Client: What is the target, and where does the binder sit?

Consultant: It is ferredoxin:thioredoxin reductase from Spirochaetaceae, possibly just one domain. The binder, a nanobody, covers a helix face and neighbouring loops. Every structure and outcome here is a computed prediction, untested by experiment.

Client: Here is the target sequence: MKQRTVEETQHFIDKAARHYGWVPVGDAQFRQRIAQGLTDNVNRYGYYLCPCRDGEGLRQEDRDIICPCTYAAPDIADYGQCFCGLFLSPEKSREGGDVSQIPERRPLER

The starting nanobody is: QVQLQESGGGLVQAGGSLRLSCAASGNVRKILMMGWYRQAPGKEREFVAAIIGPRLTDYADSVKGRFTISRDNAKNTVYLQMNSLKPEDTAVYYCASNEGSYWGQGTQVTVSS

Backbone model:
């Protein structure tokens, strides 16, 4: 099985952002750390599991938190950023792109 | 408007352990990323470990397997568990947030042979 590189993950991040009309976070080192977490997860689990959340490691159970997660669009609409801070609205990017903690939108199971 | 306060530094024998703490106060919602850096006399400050959100961690190669970063969001505190300490770990350890937007004052760690 071919291992993904962090460079391939950075390319994926750019493509996803373009598709949804988002801007990746501008801080290069921060972006690289998240990209590495995604890379480790795709190599471990076979999909880009969100590195900032605790997944089950099973694709069916983790479907809502495969990057870009189900919650990214509403979080970006509400806060200008997704949960990990990887994707920003264009407006937030123009304002300096500072990321922060935001509330967890993922419901507790049950 | 974030204040970071390190604690837990001290003198320890080689092979020993220390646990550093970094308590955050002020606008703690601004703190998505917390990290530890260190600076030995006459050297440049270097990255040690970081945690983003609740669980995404990264480590410098020189500390992997010996140091563990963790976070307690209820206490707004980040920890660095340092095991198997070596004299070359001697440094002032700084807590920092958001890739250095906010810094603590530092805590001295001295590892004797």
């Amino acid at each position: 099985m071919k291992q993904r590189t962090v460079e391939e993950t950075q390319h994926f991040i750019d493509k996803a952002a373009r598709h949804y009309g988002w801007v990746p976070v501008g801080d290069a080192q921060f972006r690289q750390r998240i990209a590495q977490g995604l890379t480790d997860n795709v190599n471990r689990y076979g999909y880009y599991l969100c590195p900032c959340r605790d997944g089950e490691g099973l694709r069916q159970e983790d479907r809502d938190i495969i990057c870009p997660c189900t919650y990214a669009a509403p979080d970006i609409a509400d806060y200008g950023q997704c949960f990990c801070g990887l994707f920003l609205s264009p407006e937030k990017s123009r304002e300096g792109g500072d990321v922060s903690q935001i509330p967890e939108r993922r419901p507790l199971e049950r | 408007q974030v204040q970071l306060q390190e604690s837990g530094g001290g003198l320890v024998q080689a092979g020993g352990s220390l646990r550093l703490s970094c308590a955050a106060s002020g606008n703690v919602r601004k703190i998505l990323m917390m990290g530890w850096y260190r600076q030995a006399p006459g050297k440049e400050r270097e990255f040690v470990a970081a945690i983003i959100g609740p669980r995404l961690t990264d480590y410098a190669d020189s500390v992997k397997g010996r140091f563990t970063i963790s976070r307690d969001n209820a206490k707004n505190t980040v920890y660095l568990q340092m095991n198997s300490l070596k004299p070359e770990d001697t440094a002032v350890y700084y807590c920092a947030s958001n890739e250095g937007s906010y810094w603590g004052q530092g805590t001295q760690v001295t590892v004797s042979s």

What holds them together?

Consultant: Numbering runs sequentially along each chain, with no antibody scheme. The binder's CDR1 loop forms backbone hydrogen bonds with target Gln101, and its Leu32, Met33 and Ile52 rest against target Phe30. Binder Asp58 and Glu99 form salt bridges with target Arg33, and binder Arg55 forms one with target Asp54. Each round mutates the best design so far and is compared with it.

Client: What comes of Met33 to Asp in CDR1, with Leu56 to Tyr in CDR2?

Consultant: That variant is expected to be a much weaker binder, and it cannot be placed reliably on the target. Met33 lay against target Phe30 and Arg33, and Leu56 against target Ile34, Pro51 and Cys52. Burying a charge or crowding in a ring could each do harm, so neither can be singled out.

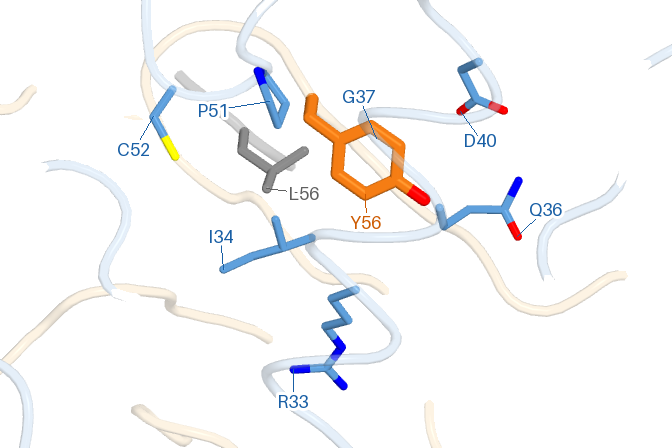
Leu56 to Tyr near target Ile34, Pro51 and Cys52, with the old side chain gray, the new one orange and target residues blue. Throughout, dashed lines are the polar contacts of just the one model drawn; a bond that most other predictions lack is treated as absent in the text.

Client: How about Val28 to Ser in CDR1, with Gly53 to Tyr and Arg55 to Lys in CDR2?

Consultant: This is expected to be a stronger binder, and all three carry forward. Tyr53 reaches target Phe83 and Gln101, where glycine had no lasting contact. Lys55 preserves the salt bridge to target Asp54, while Ser28 gives up only a glancing touch. Binder Lys30 also gains a backbone hydrogen bond to Gln101, and binder Pro54 meets target Cys52. The added ring plausibly helps, though this round does not isolate it.

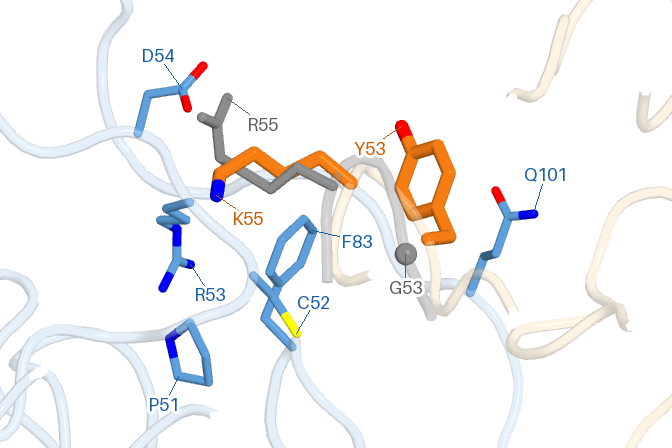
Arg55 to Lys and Gly53 to Tyr, with target Asp54, Phe83 and Gln101.

Client: And Glu99 to Gln, in CDR3?

Consultant: It is expected to bind about equally well, so Glu99 stays. In this design the glutamate only grazes target Asp27, and glutamine brushes that residue, Asp98 and Val99. With so little contact, the charge seems to matter little here.

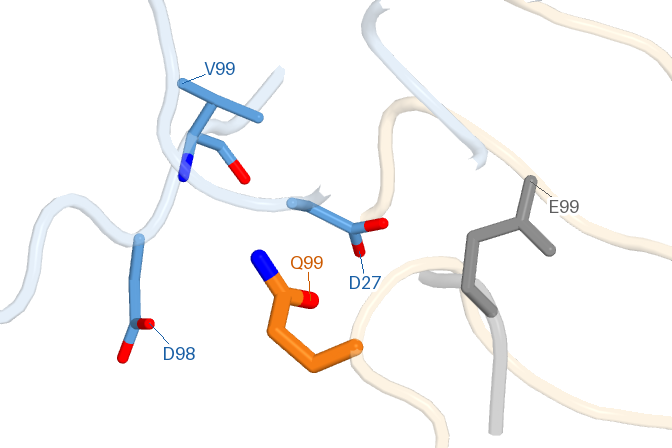
Glu99 to Gln near target Asp27, Asp98 and Val99, with the old binder laid onto the new pose.

Client: What about Ser28 to Thr, Met33 to Ala and Tyr53 to Arg?

Consultant: Together they are expected to make a weaker binder. Thr28 hardly reaches the target, Ala33 still meets target Phe30, and Arg53 adds a hydrogen bond to the backbone of target Phe83. However, binder Ile52 loses target Ile34, and binder Lys55 loses target Arg53. Looser packing may outweigh the new bond.

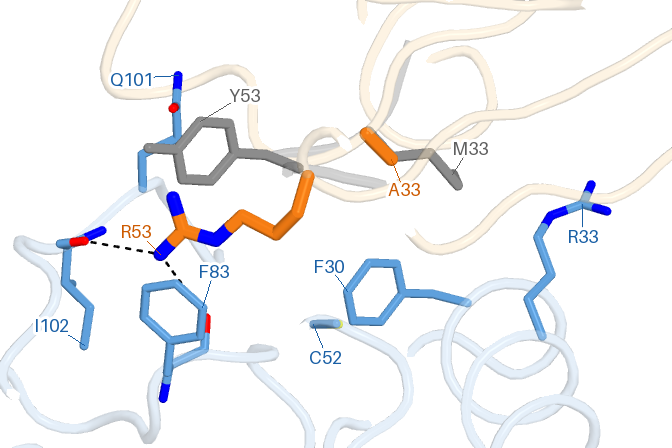
Tyr53 to Arg and Met33 to Ala, with target Phe30, Arg33, Cys52 and Phe83.

Client: What does Lys30 to Asp do in CDR1?

Consultant: It is expected to give a stronger binder, and it joins the best design so far. The backbone hydrogen bond to target Gln101 remains, and the shorter side chain now nestles against target Ser100. That fit may explain the gain, as no salt bridge appears.

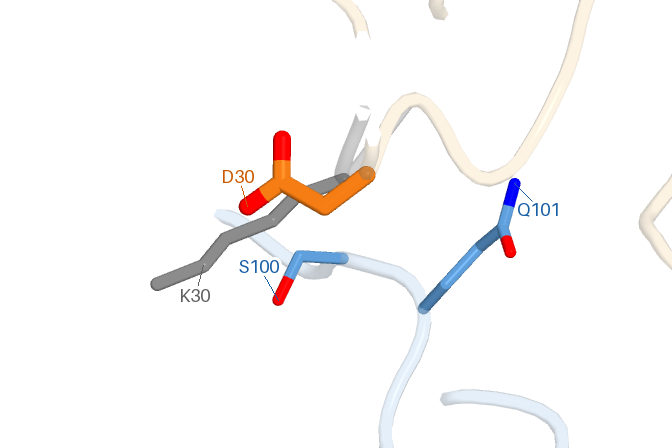
Lys30 to Asp beside target Ser100 and Gln101.

Client: And Tyr53 to Leu?

Consultant: A weaker binder is expected. Tyrosine leans on target Gln101 in this design, whereas leucine also touches target Cys52 and Phe83. Yet binder Asp30 loses target Ser100. Touching more residues need not mean fitting better, and a flat ring may suit this surface more than a branched chain.

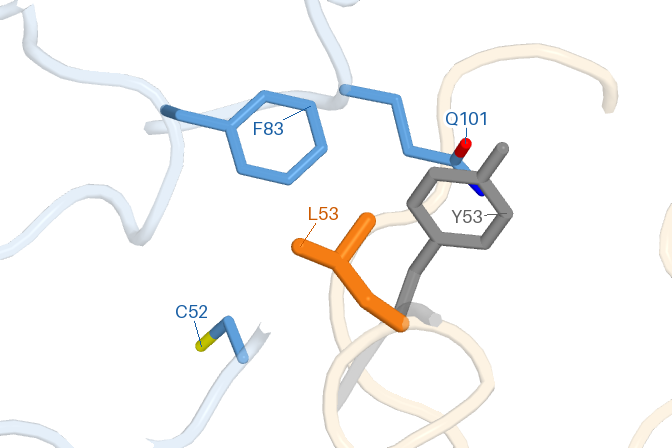
Tyr53 to Leu among target Cys52, Phe83 and Gln101.

Client: Suppose Tyr53 to Leu comes with Asp30 to Ala and, in CDR2, Ile52 to Arg?

Consultant: Then it is expected to be a far weaker binder, with no dependable placement. Ile52 sat against target Phe30 and Ile34, a greasy patch probably ill suited to a long, charged arginine. But Leu53 already costs something alone, and the part Ala30 plays is unknown.

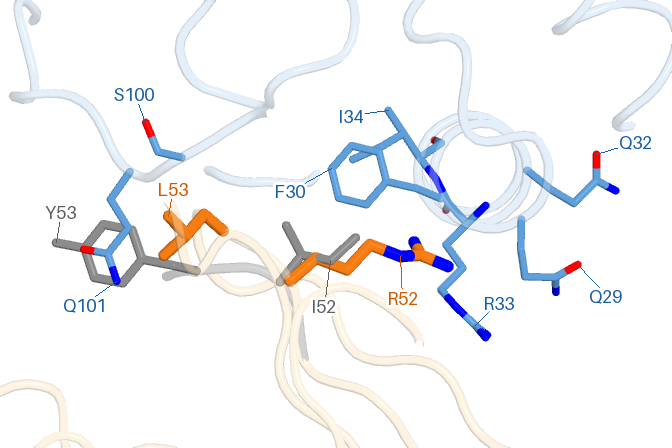
Ile52 to Arg and Tyr53 to Leu near target Phe30, Ile34 and Gln101, with the variant laid onto the earlier design's pose.

Client: How does Tyr53 to Gln fare?

Consultant: It is expected to be a weaker binder. Glutamine touches target Cys52 and hydrogen bonds to the backbone of target Phe83, but leaves Gln101. Binder Asp30 and Pro54 lose packing too. As with arginine, one hydrogen bond apparently cannot replace the ring.

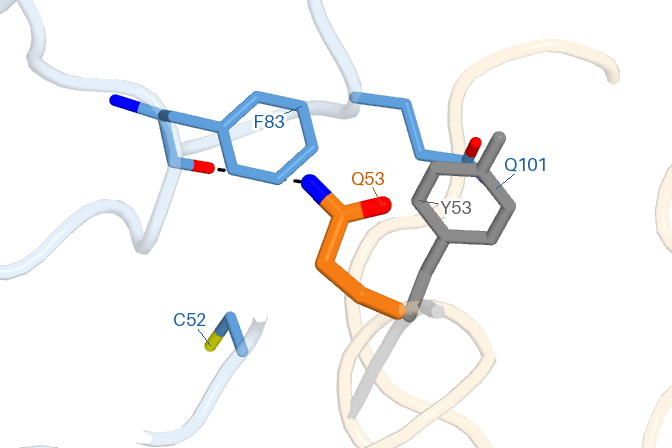
Tyr53 to Gln with target Cys52, Phe83 and Gln101.

Client: What of Arg29 to Thr in CDR1 and Pro54 to Glu in CDR2?

Consultant: The pair is expected to yield a stronger binder, and both are kept. Neither new residue holds onto the target, although Arg29 skimmed Gln101 and Pro54 rested on Cys52 and Phe83. Instead, binder Tyr53 gains contact with Cys52 and hydrogen bonds to the backbones of target Phe83 and Ile102. Removing the rigid proline may let the tyrosine settle, though Thr29 could contribute.

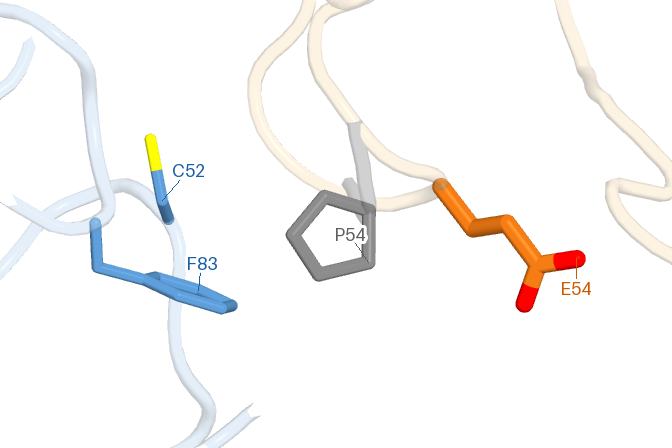
Pro54 to Glu near target Cys52 and Phe83.

Client: And Asp30 to Tyr?

Consultant: Expected binding is essentially unchanged, so Asp30 remains. Both residues hydrogen bond to target Gln101 through the backbone, which needs no particular side chain, and the ring adds no steady contact.

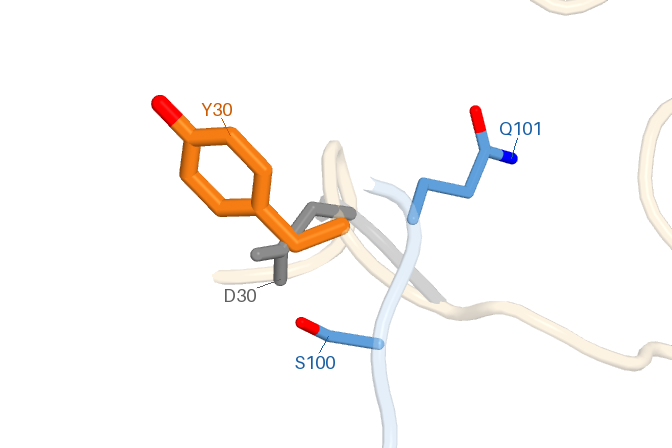
Asp30 to Tyr beside target Ser100 and Gln101.

Client: What happens with Tyr53 to Met and Lys55 to Asn?

Consultant: That design is expected to be a much weaker binder. Methionine keeps the packing on target Cys52, Phe83 and Gln101 but loses both hydrogen bonds. Asn55 trades the salt bridge with target Asp54 for a hydrogen bond and no longer lies along target Arg53. Either loss could matter.

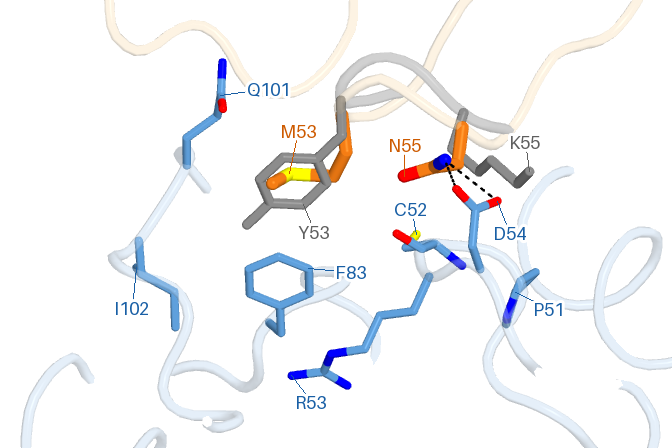
Tyr53 to Met and Lys55 to Asn, with target Cys52, Asp54, Phe83 and Ile102.

Client: How about Asp30 to Phe and Ile31 to Leu, both in CDR1?

Consultant: These are expected to produce a far weaker binder. Leu31 retains its backbone hydrogen bond to target Gln101, but Phe30 loses its own and just skims Ser100. Binder Glu99, which in the best design so far meets target Gln29 and Phe30 and pairs with Arg33, loses those contacts. Since tyrosine is tolerated at position 30, Leu31 may be reshaping the loop, though it is not tested alone.

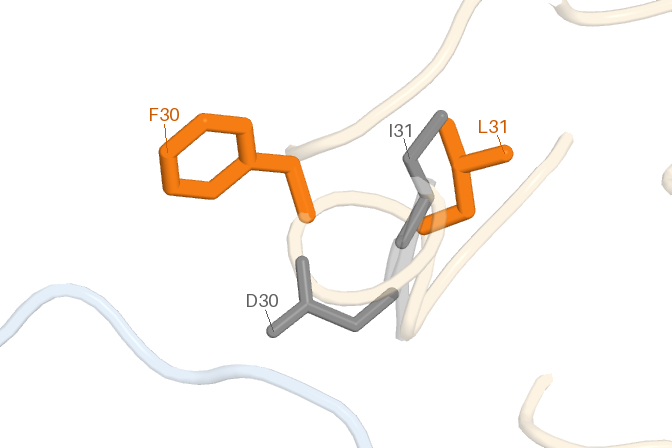
Asp30 to Phe and Ile31 to Leu, with the old binder laid onto the new pose and no target residue near enough to draw.

Client: What if Asp30 goes back to Lys?

Consultant: It is expected to be neither a stronger nor a weaker binder, and Asp30 stays. The backbone bond to target Gln101 survives. Aspartate no longer packs against target Ser100 in the best design so far, which may be why its earlier advantage has gone.

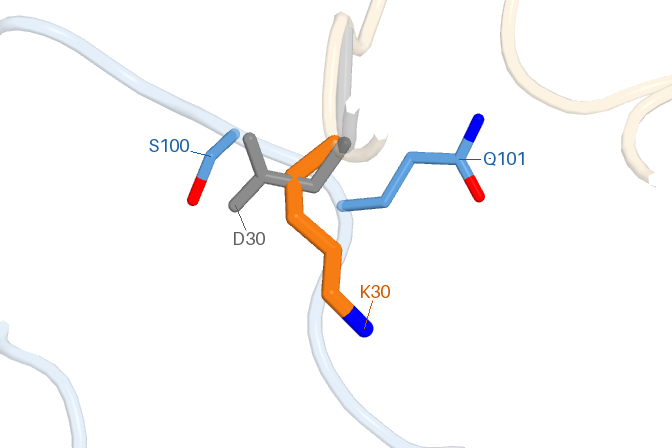
Asp30 to Lys beside target Ser100 and Gln101.

Client: And Leu32 to Tyr in CDR1, with Glu99 to Gln?

Consultant: A much weaker binder is expected, and no trustworthy arrangement emerges. Leu32 fitted among target Phe30, Val99, Ser100 and Gln101, where tyrosine may be too bulky. Gln99 was harmless earlier, but it now removes a salt bridge to target Arg33, so either mutation could be responsible.

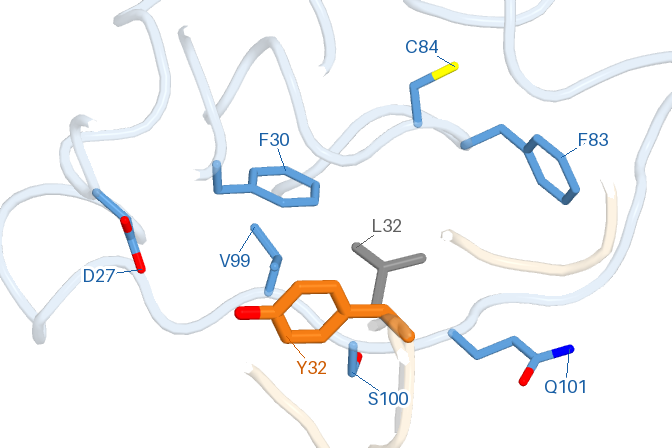
Leu32 to Tyr among target Phe30, Val99, Ser100 and Gln101.

Client: What about Ile31 to Arg, Ile52 to Leu and Lys55 to Ser?

Consultant: This combination is expected to be a far weaker binder. Arg31 keeps its backbone bond to target Gln101, but neighbouring Asp30 loses its bond. Leu52 still covers target Phe30 and Ile34 and adds Cys52. Ser55 touches only Cys52, forfeiting the salt bridge to target Asp54. The lost polar links are plausible causes.

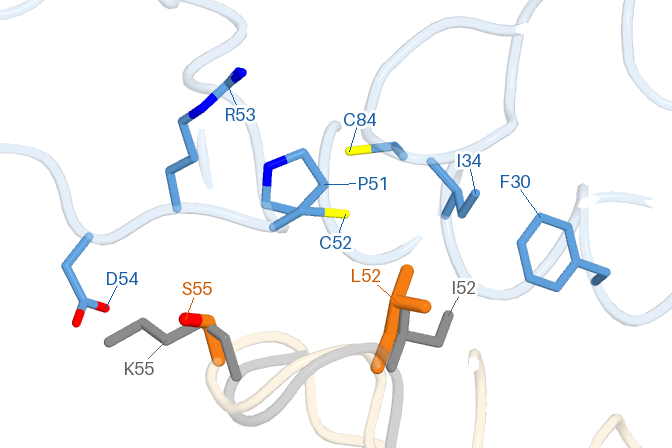
Lys55 to Ser and Ile52 to Leu, with target Phe30, Ile34, Cys52 and Asp54.

Client: And Ile52 to His?

Consultant: On its own, it is expected to make a much weaker binder, with no credible position on the target. The hydrophobic patch of target Phe30 and Ile34 probably suits isoleucine far more than a polar ring.

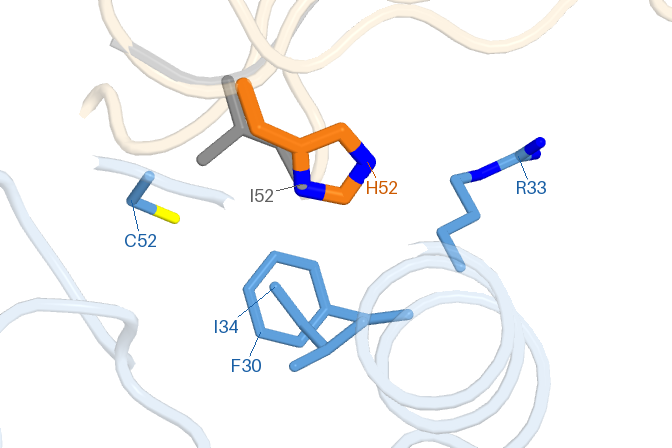
Ile52 to His near target Phe30, Arg33, Ile34 and Cys52, with the variant laid onto the earlier design's pose.

Client: Which design is best overall?

Consultant: The one carrying Ser28, Thr29, Asp30, Tyr53, Glu54 and Lys55. It is expected to be a far stronger binder than the start, and its interface is predicted with confidence.

Its sequence is: QVQLQESGGGLVQAGGSLRLSCAASGNSTDILMMGWYRQAPGKEREFVAAIIYEKLTDYADSVKGRFTISRDNAKNTVYLQMNSLKPEDTAVYYCASNEGSYWGQGTQVTVSS

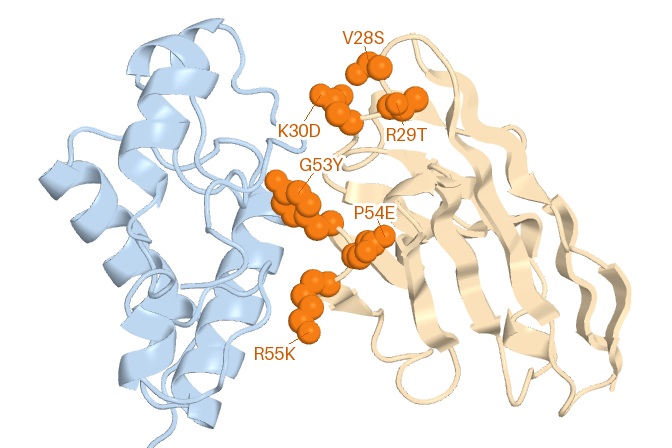
The whole final complex, with the target pale blue, the binder pale orange and side chains that differ from the start as orange spheres.

Client: So what does this target want from a binder?

Consultant: The predictions favor hydrophobic side chains around target Phe30 and Ile34, supplied by binder Leu32, Met33, Ile52 and Leu56. They favor tyrosine at binder position 53, offering a ring for packing and a hydroxyl for hydrogen bonds to the target's backbone. They also favor matched charges, with binder Lys55 facing target Asp54, and binder Asp58 and Glu99 facing target Arg33. CDR1 should keep the backbone bonds from positions 30 and 31 to target Gln101, though position 30 accepts Asp, Lys or Tyr in the final design.

The clearest things to avoid are histidine at 52 and replacing Tyr53. Bulkier rings at 32 or 56, a charge at 33 or 52, a short neutral residue at 55 and replacing Ile31 also look unfavorable, but that evidence comes only from combined mutations.